Designing a minibinder against a DUF4398 domain-containing protein

The target is a DUF4398 domain-containing protein from Sulfurimonas sp.

Target sequence: MKKNIINGAVIGLMLLGLTECAGSSADNKEQLAALEHGYRAIQMMKNPDKEVQLAAVNKSYYAIQYIKNPDKEVQLAAVEQSYHAIRYIKNPDKEAQLAAVKQSYQIIQDIKNPDKDVQMAAVKNSHYAIRYIENPDVEVVKLAQKIMLEGN

Starting binder: QSSAEAAADDRAMRILKQILREFRGSLSVGVSRAILDLLIFFERRERRRRRLENGEEDDDDDDDDD

The two are predicted to dock like this:
Amino acid sequence: MKKNIINGAVIGLMLLGLTECAGSSADNKEQLAALEHGYRAIQMMKNPDKEVQLAAVNKSYYAIQYIKNPDKEVQLAAVEQSYHAIRYIKNPDKEAQLAAVKQSYQIIQDIKNPDKDVQMAAVKNSHYAIRYIENPDVEVVKLAQKIMLEGN
Amino acid sequence: QSSAEAAADDRAMRILKQILREFRGSLSVGVSRAILDLLIFFERRERRRRRLENGEEDDDDDDDDD
């Protein structure tokens, strides 16, 4: 009797482990269902996993402001929906910065300390971007000059 | 009035572009940046004049294309 209970408990713990993984999937299912009522539902969620984060951002890029430390994939999902998303990302990944400035050069003014590659991407989009770069790299200034002289 | 402003702006832009062409390798980054800022200012003023001539409203603030 006790041996059978112990074996059942061990099997039960193993099944509970699998059920907890399935329960985590079931918890995501409830969270995903809540998002059907609006992306702001993520604000009330405790540590949503990446699947839920992506679902919320895909509903609205505004959801990213409620996500702690979003990884590159989540950042890109938001920025690809709208370059305005970069404003809500603390310390955005370089790839997200590049994606945003390629959509609109003006958004570089909302990027803190952009590196040379981000500056170059913005100026390639429009030489007007140079106005928003506080201490431009010399190569970036040269590109803006080239565009100014050749296009006009 | 507006025509005179446009002509003066065109002359200023030609002079600034000539400076960039002739002294490209000699200008500091700071001086080059200042010339670019002036050229962009004149380009935006010209764009604004063209929009107004085409009957568009003057509510587009080029300084902050938010």

All structures and binding changes here are computed predictions, not measurements.

Trial 1. Q: In the starting binder, the first parent sequence, R21 (helix 1) rests on target L149. On helix 2, R33 hydrogen-bonds to the backbone of target I130, R131 and I133, and D37 grazes R131. Is predicted binding lower or higher after R21K, R33P and D37Q? A: Much lower, with no reliable pose. Proline cannot make those bonds and distorts helices, so R33P is the leading suspect.

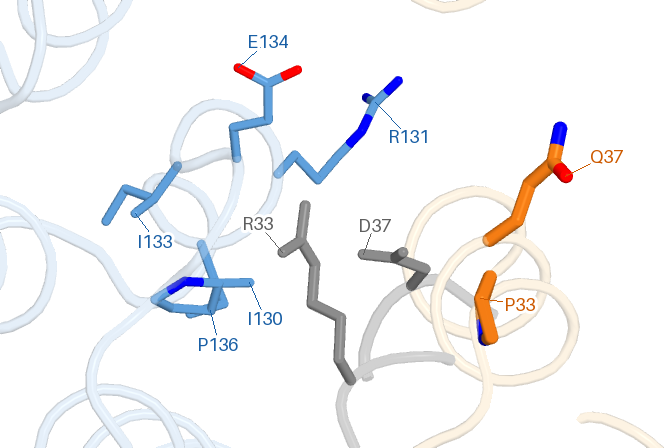
R33P and D37Q overlaid on the parent's pose near target I130, R131 and I133, with old side chains gray, new ones orange and target residues blue. In every panel, a dashed line is a polar contact in that particular model; the discussion ignores those that don't recur across predictions.

Trial 2. Q: Binder D62, in helix 3, has no lasting target contact. True or false: with D62Q, predicted binding falls below the parent sequence's. A: False; it is about the same. Glutamine also stays unengaged, and the mutation is dropped.

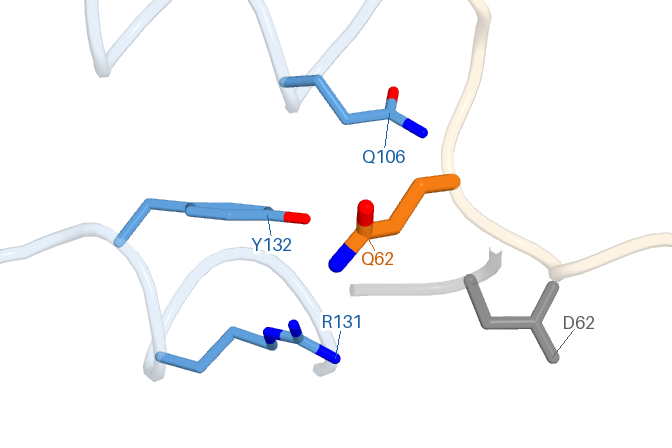
D62Q with target Q106, R131 and Y132.

Trial 3. Q: Binder R33 lies against target I130 besides making its backbone bonds. Does the R33N variant gain or lose predicted affinity? A: It loses affinity, and its placement becomes uncertain. Asparagine is probably too short to replace arginine's reach to several backbone carbonyls.

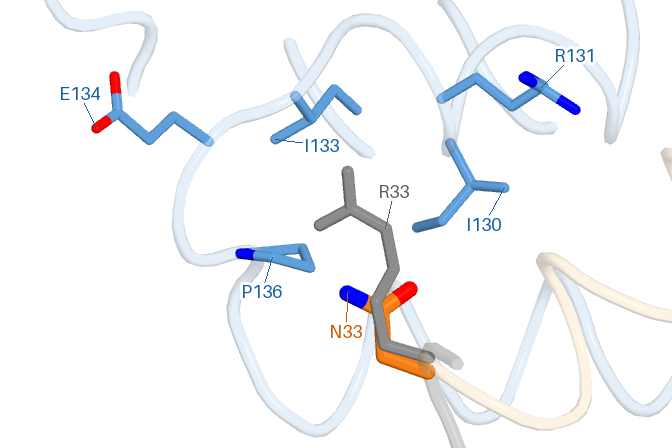
R33N with target I130, R131, I133, E134 and P136.

Trial 4. Q: Binder R44, in helix 2, contacts target Y128 and R131. Is predicted binding gained or reduced with R44I? A: Gained, and the mutation joins the parent sequence. Isoleucine keeps a greasy contact with Y128 and likely relieves repulsion between two neighbouring arginines.

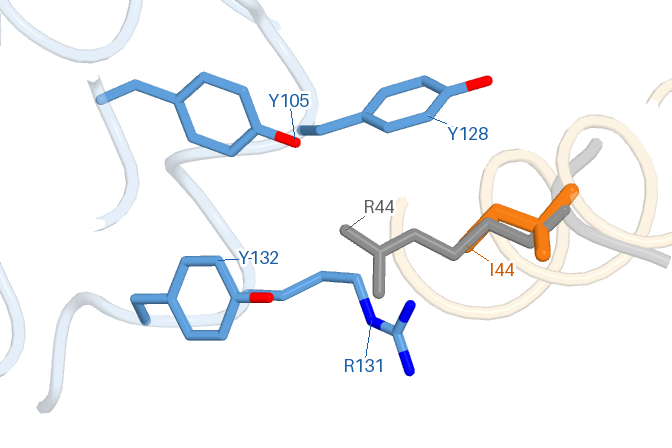
R44I with target Y128, R131 and Y132.

Trial 5. Q: Binder D37 skims target I130 and R131, while E46 (helix 2) and D63 (helix 3) hold no steady contact. Were the binder to carry D37N, E46R and D63A, how would it fare in the model? A: Likely better than the parent sequence, so all three are kept. N37 settles against R131, A63 brushes R131 and Y132, and R46 stays free. Binder V29 and R33 now reach target P136, and L36 replaces R33 in packing against I130. No single mutation can be credited.

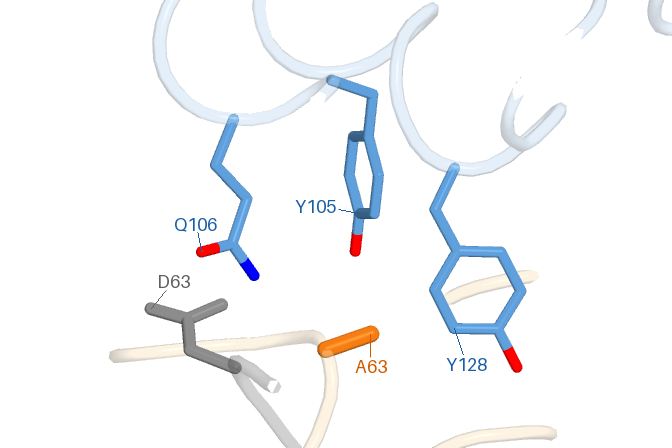
D63A with target Y105, Q106 and Y128, the old binder overlaid on the new pose.

Trial 6. Q: Binder I40 (helix 2) sits against target H127, Y128 and R131; A7 (helix 1) and F42 (helix 2) lack stable contacts. Is computed binding lower or higher after A7I, I40V and F42L? A: Lower. The smaller valine loses H127, binder V29 leaves target P136, and I7 and L42 remain unengaged. Which change matters is unclear.

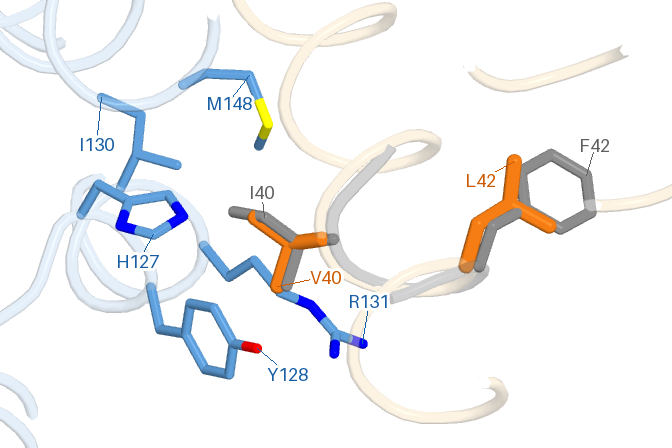
I40V and F42L with target H127, Y128 and R131.

Trial 7. Q: Binder R21 touches target L149, R33 makes its backbone bonds, and L36 (helix 2) nestles among target I130, A144, Q145 and M148. True or false: with R21K, R33Q and L36Y, the binder is predicted to bind less well. A: True, far less well, and no convincing pose emerges. Glutamine may fail to replace arginine's bonds, and tyrosine may crowd leucine's site.

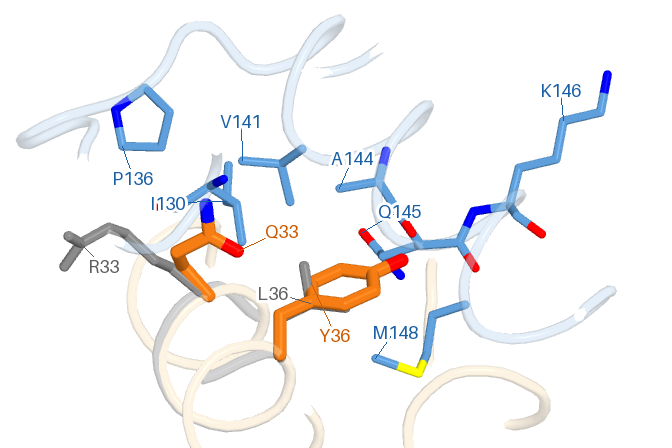
R33Q and L36Y overlaid on the parent's pose near target I130, A144, Q145 and M148.

Trial 8. Q: On the binder, N37 meets target R131, L39 (helix 2) meets M148, and D64 (helix 3) grazes R131. Does the N37H, L39F, D64N variant gain or lose modelled affinity? A: It loses affinity. F39 retains M148 and binder L20 gains it, but H37 only skims the target and N64 disengages. Binder R21 loses L149, V29 loses P136, and R33 loses its bond to I130. The bulkier rings may shift the helices.

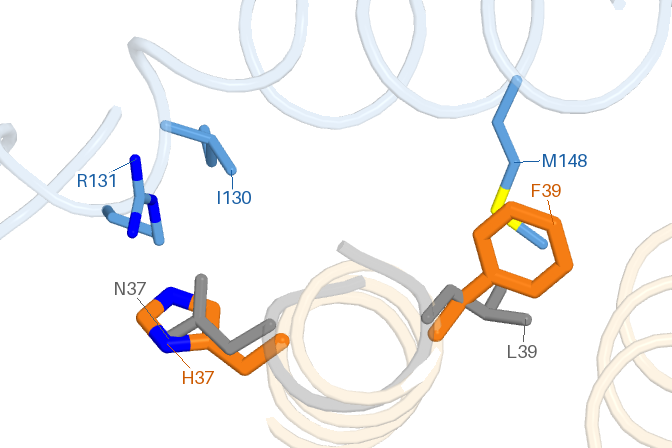
N37H and L39F with target I130, R131 and M148.

Trial 9. Q: Binder E43, in helix 2, hydrogen-bonds to target H127 and Y128 and leans on Y128 and M148. Is predicted binding gained or reduced with E43A? A: Greatly reduced. Alanine merely brushes Y128, and binder I40 loses H127. Glutamate's length and hydrogen-bonding carboxylate appear to anchor this end of the interface.

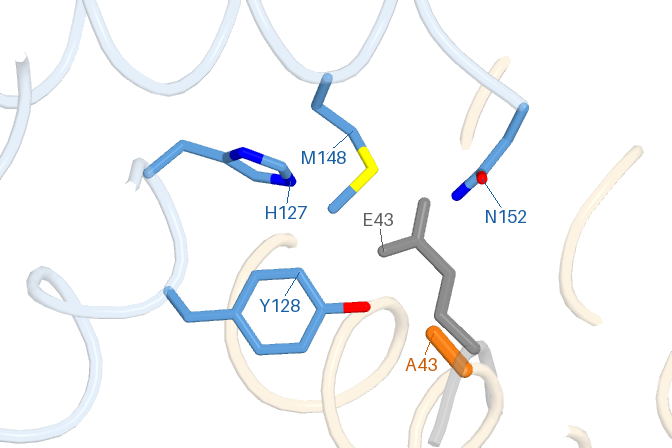
E43A with target H127, Y128 and M148.

Trial 10. Q: Binder L20 (helix 1) lies on target Q145 and L149, N37 contacts R131, and D64 grazes it. With L20R, N37H and D64M, how would the binder be expected to fare? A: Likely far worse than the parent sequence, with no dependable pose. A charge at position 20 may spoil a hydrophobic contact, though N37H also featured in trial 8's decline.

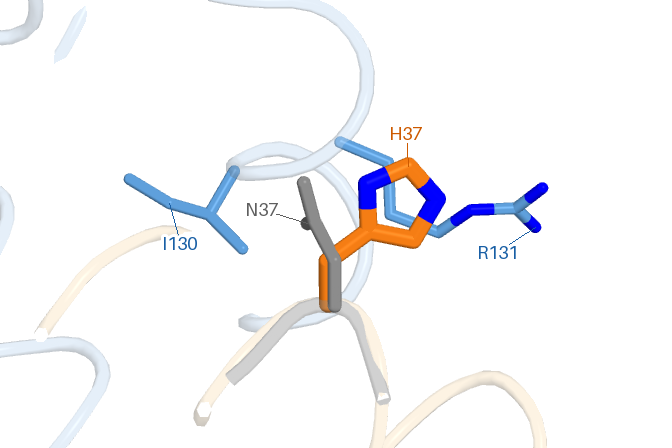
N37H overlaid on the parent's pose beside target I130 and R131.

Trial 11. Q: Along binder helix 2, N37 touches target R131, I40 touches H127, Y128 and R131, and R47 skims Y128. Is predicted binding lower or higher after N37A, I40V and R47K? A: Higher, and all three enter the parent sequence. A37 keeps R131, V40 keeps Y128 and R131, and K47 still skims Y128. Binder L20's backbone gains a hydrogen bond to target Q145, and R33 again packs against I130. Smaller side chains may improve seating, but I40V also appeared in trial 6, so its own effect is unresolved.

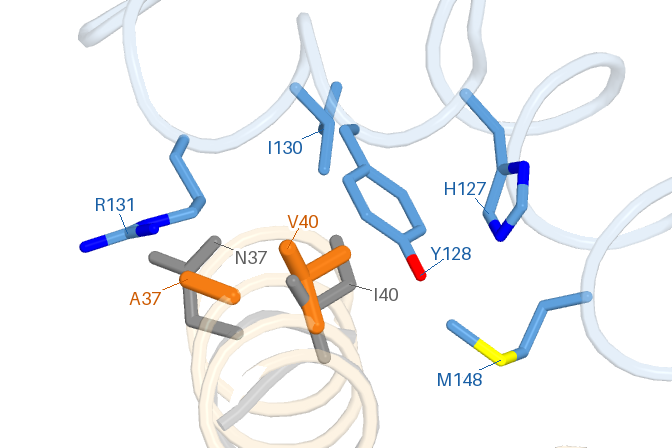
I40V and N37A with target H127, Y128, I130 and R131.

Trial 12. Q: Binder S32, in helix 2, now only grazes target V141 and Q145. True or false: S32T weakens predicted binding. A: False; it is about level. Threonine, with its extra methyl, rests against V141, apparently adding too little to matter. Serine stays.

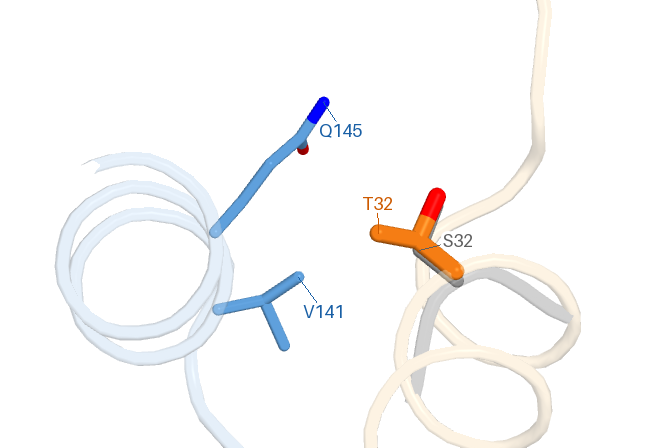
S32T with target V141 and Q145.

Trial 13. Q: Binder L38, in helix 2, makes no consistent target contact. Does L38T gain or lose computed affinity? A: Neither, and it is not kept. Threonine also stays clear of the target, which probably explains the tolerance, although binder L20's bond to target Q145 disappears.

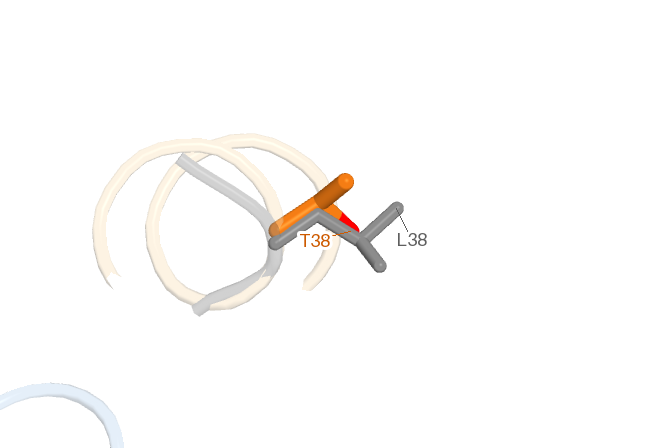
L38T, with no target residue near enough to draw.

Trial 14. Q: Binder L20 contacts target Q145 and L149, R33 bonds to the target backbone, and D65 (helix 3) brushes Q106 and Y132. Is modelled binding gained or reduced with L20F, R33V and D65E? A: Sharply reduced. F20 keeps its packing but loses the bond to Q145, which binder S32 now bonds to instead. E65 skims target Y83, S104 and Q106, and binder V29 loses P136. V33 touches P136 and V141 but cannot supply arginine's hydrogen bonds, plausibly the main cost.

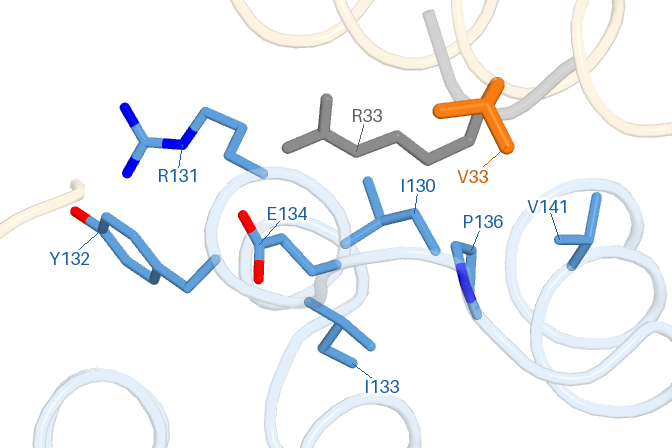
R33V with target I130, R131, I133, P136 and V141.

Trial 15. Q: Binder L36, L39 and E43 all contact target M148, and E43 bonds to H127 and Y128. Were the binder to carry L36A, L39Q and E43A, what would the model expect? A: Likely far worse binding, with no settled pose. E43A was costly alone, and replacing both leucines probably strips hydrophobic cover from M148 too.

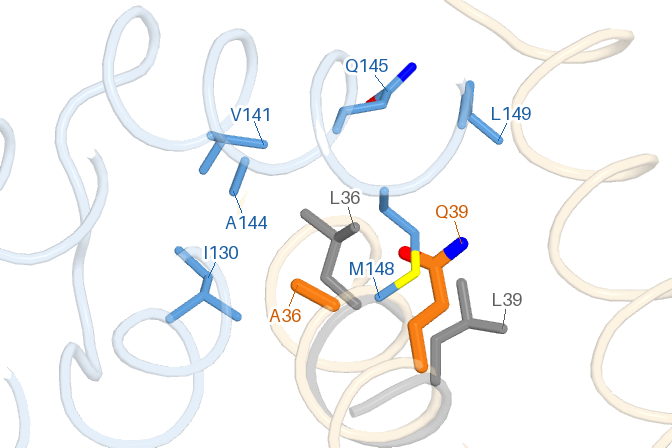
L36A and L39Q overlaid on the parent's pose near target A144, Q145 and M148.

Trial 16. Q: Binder K17 (helix 1) lies along target M148 and L149, L36 sits among I130, A144, Q145 and M148, and D62 grazes Q106. Is predicted binding lower or higher after K17H, L36K and D62T? A: Much lower, without a trustworthy pose. Burying lysine's charge in leucine's largely hydrophobic site is a likely cause, though it is not tested alone.

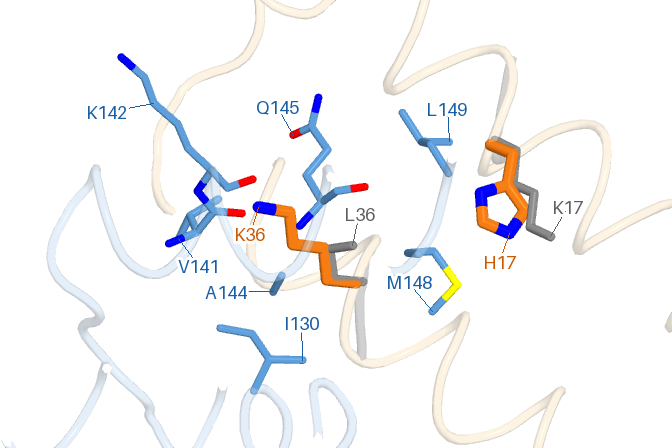
L36K and K17H overlaid on the parent's pose near target I130, Q145, M148 and L149.

The best design comes from trial 11 and carries D37A, I40V, R44I, E46R, R47K and D63A. It is predicted to bind far better than the starting binder, with a confidently modelled interface.

Final binder: QSSAEAAADDRAMRILKQILREFRGSLSVGVSRAILALLVFFEIRRKRRRRLENGEEDDDDDADDD

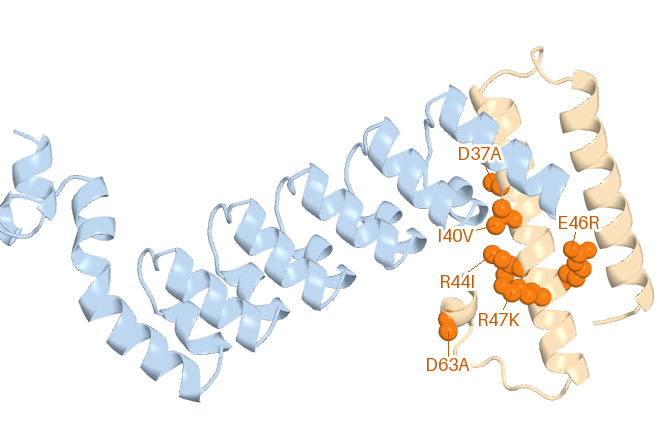
The final complex, with the target pale blue, the binder pale orange and changed side chains as orange spheres.

The predictions favor two polar anchors on binder helix 2: R33, bonding to the backbone of target I130, R131 and I133, and E43, bonding to target H127 and Y128. Around them, they favor hydrophobic packing by binder L36 and L39 on target M148, L20 on L149, and V29 on P136 and V138, with K17 and R21 also lying against L149. Facing target Y128 and R131, the best design uses uncharged A37, V40 and I44, though only I44's benefit is isolated. Binder positions 32, 38 and 62 tolerate the single mutations tried.

The predictions argue against shortening either anchor or placing a positive charge at position 44. Charges at 20 or 36, a changed size at 36 and histidine at 37 also look risky, but that evidence comes only from combined mutations.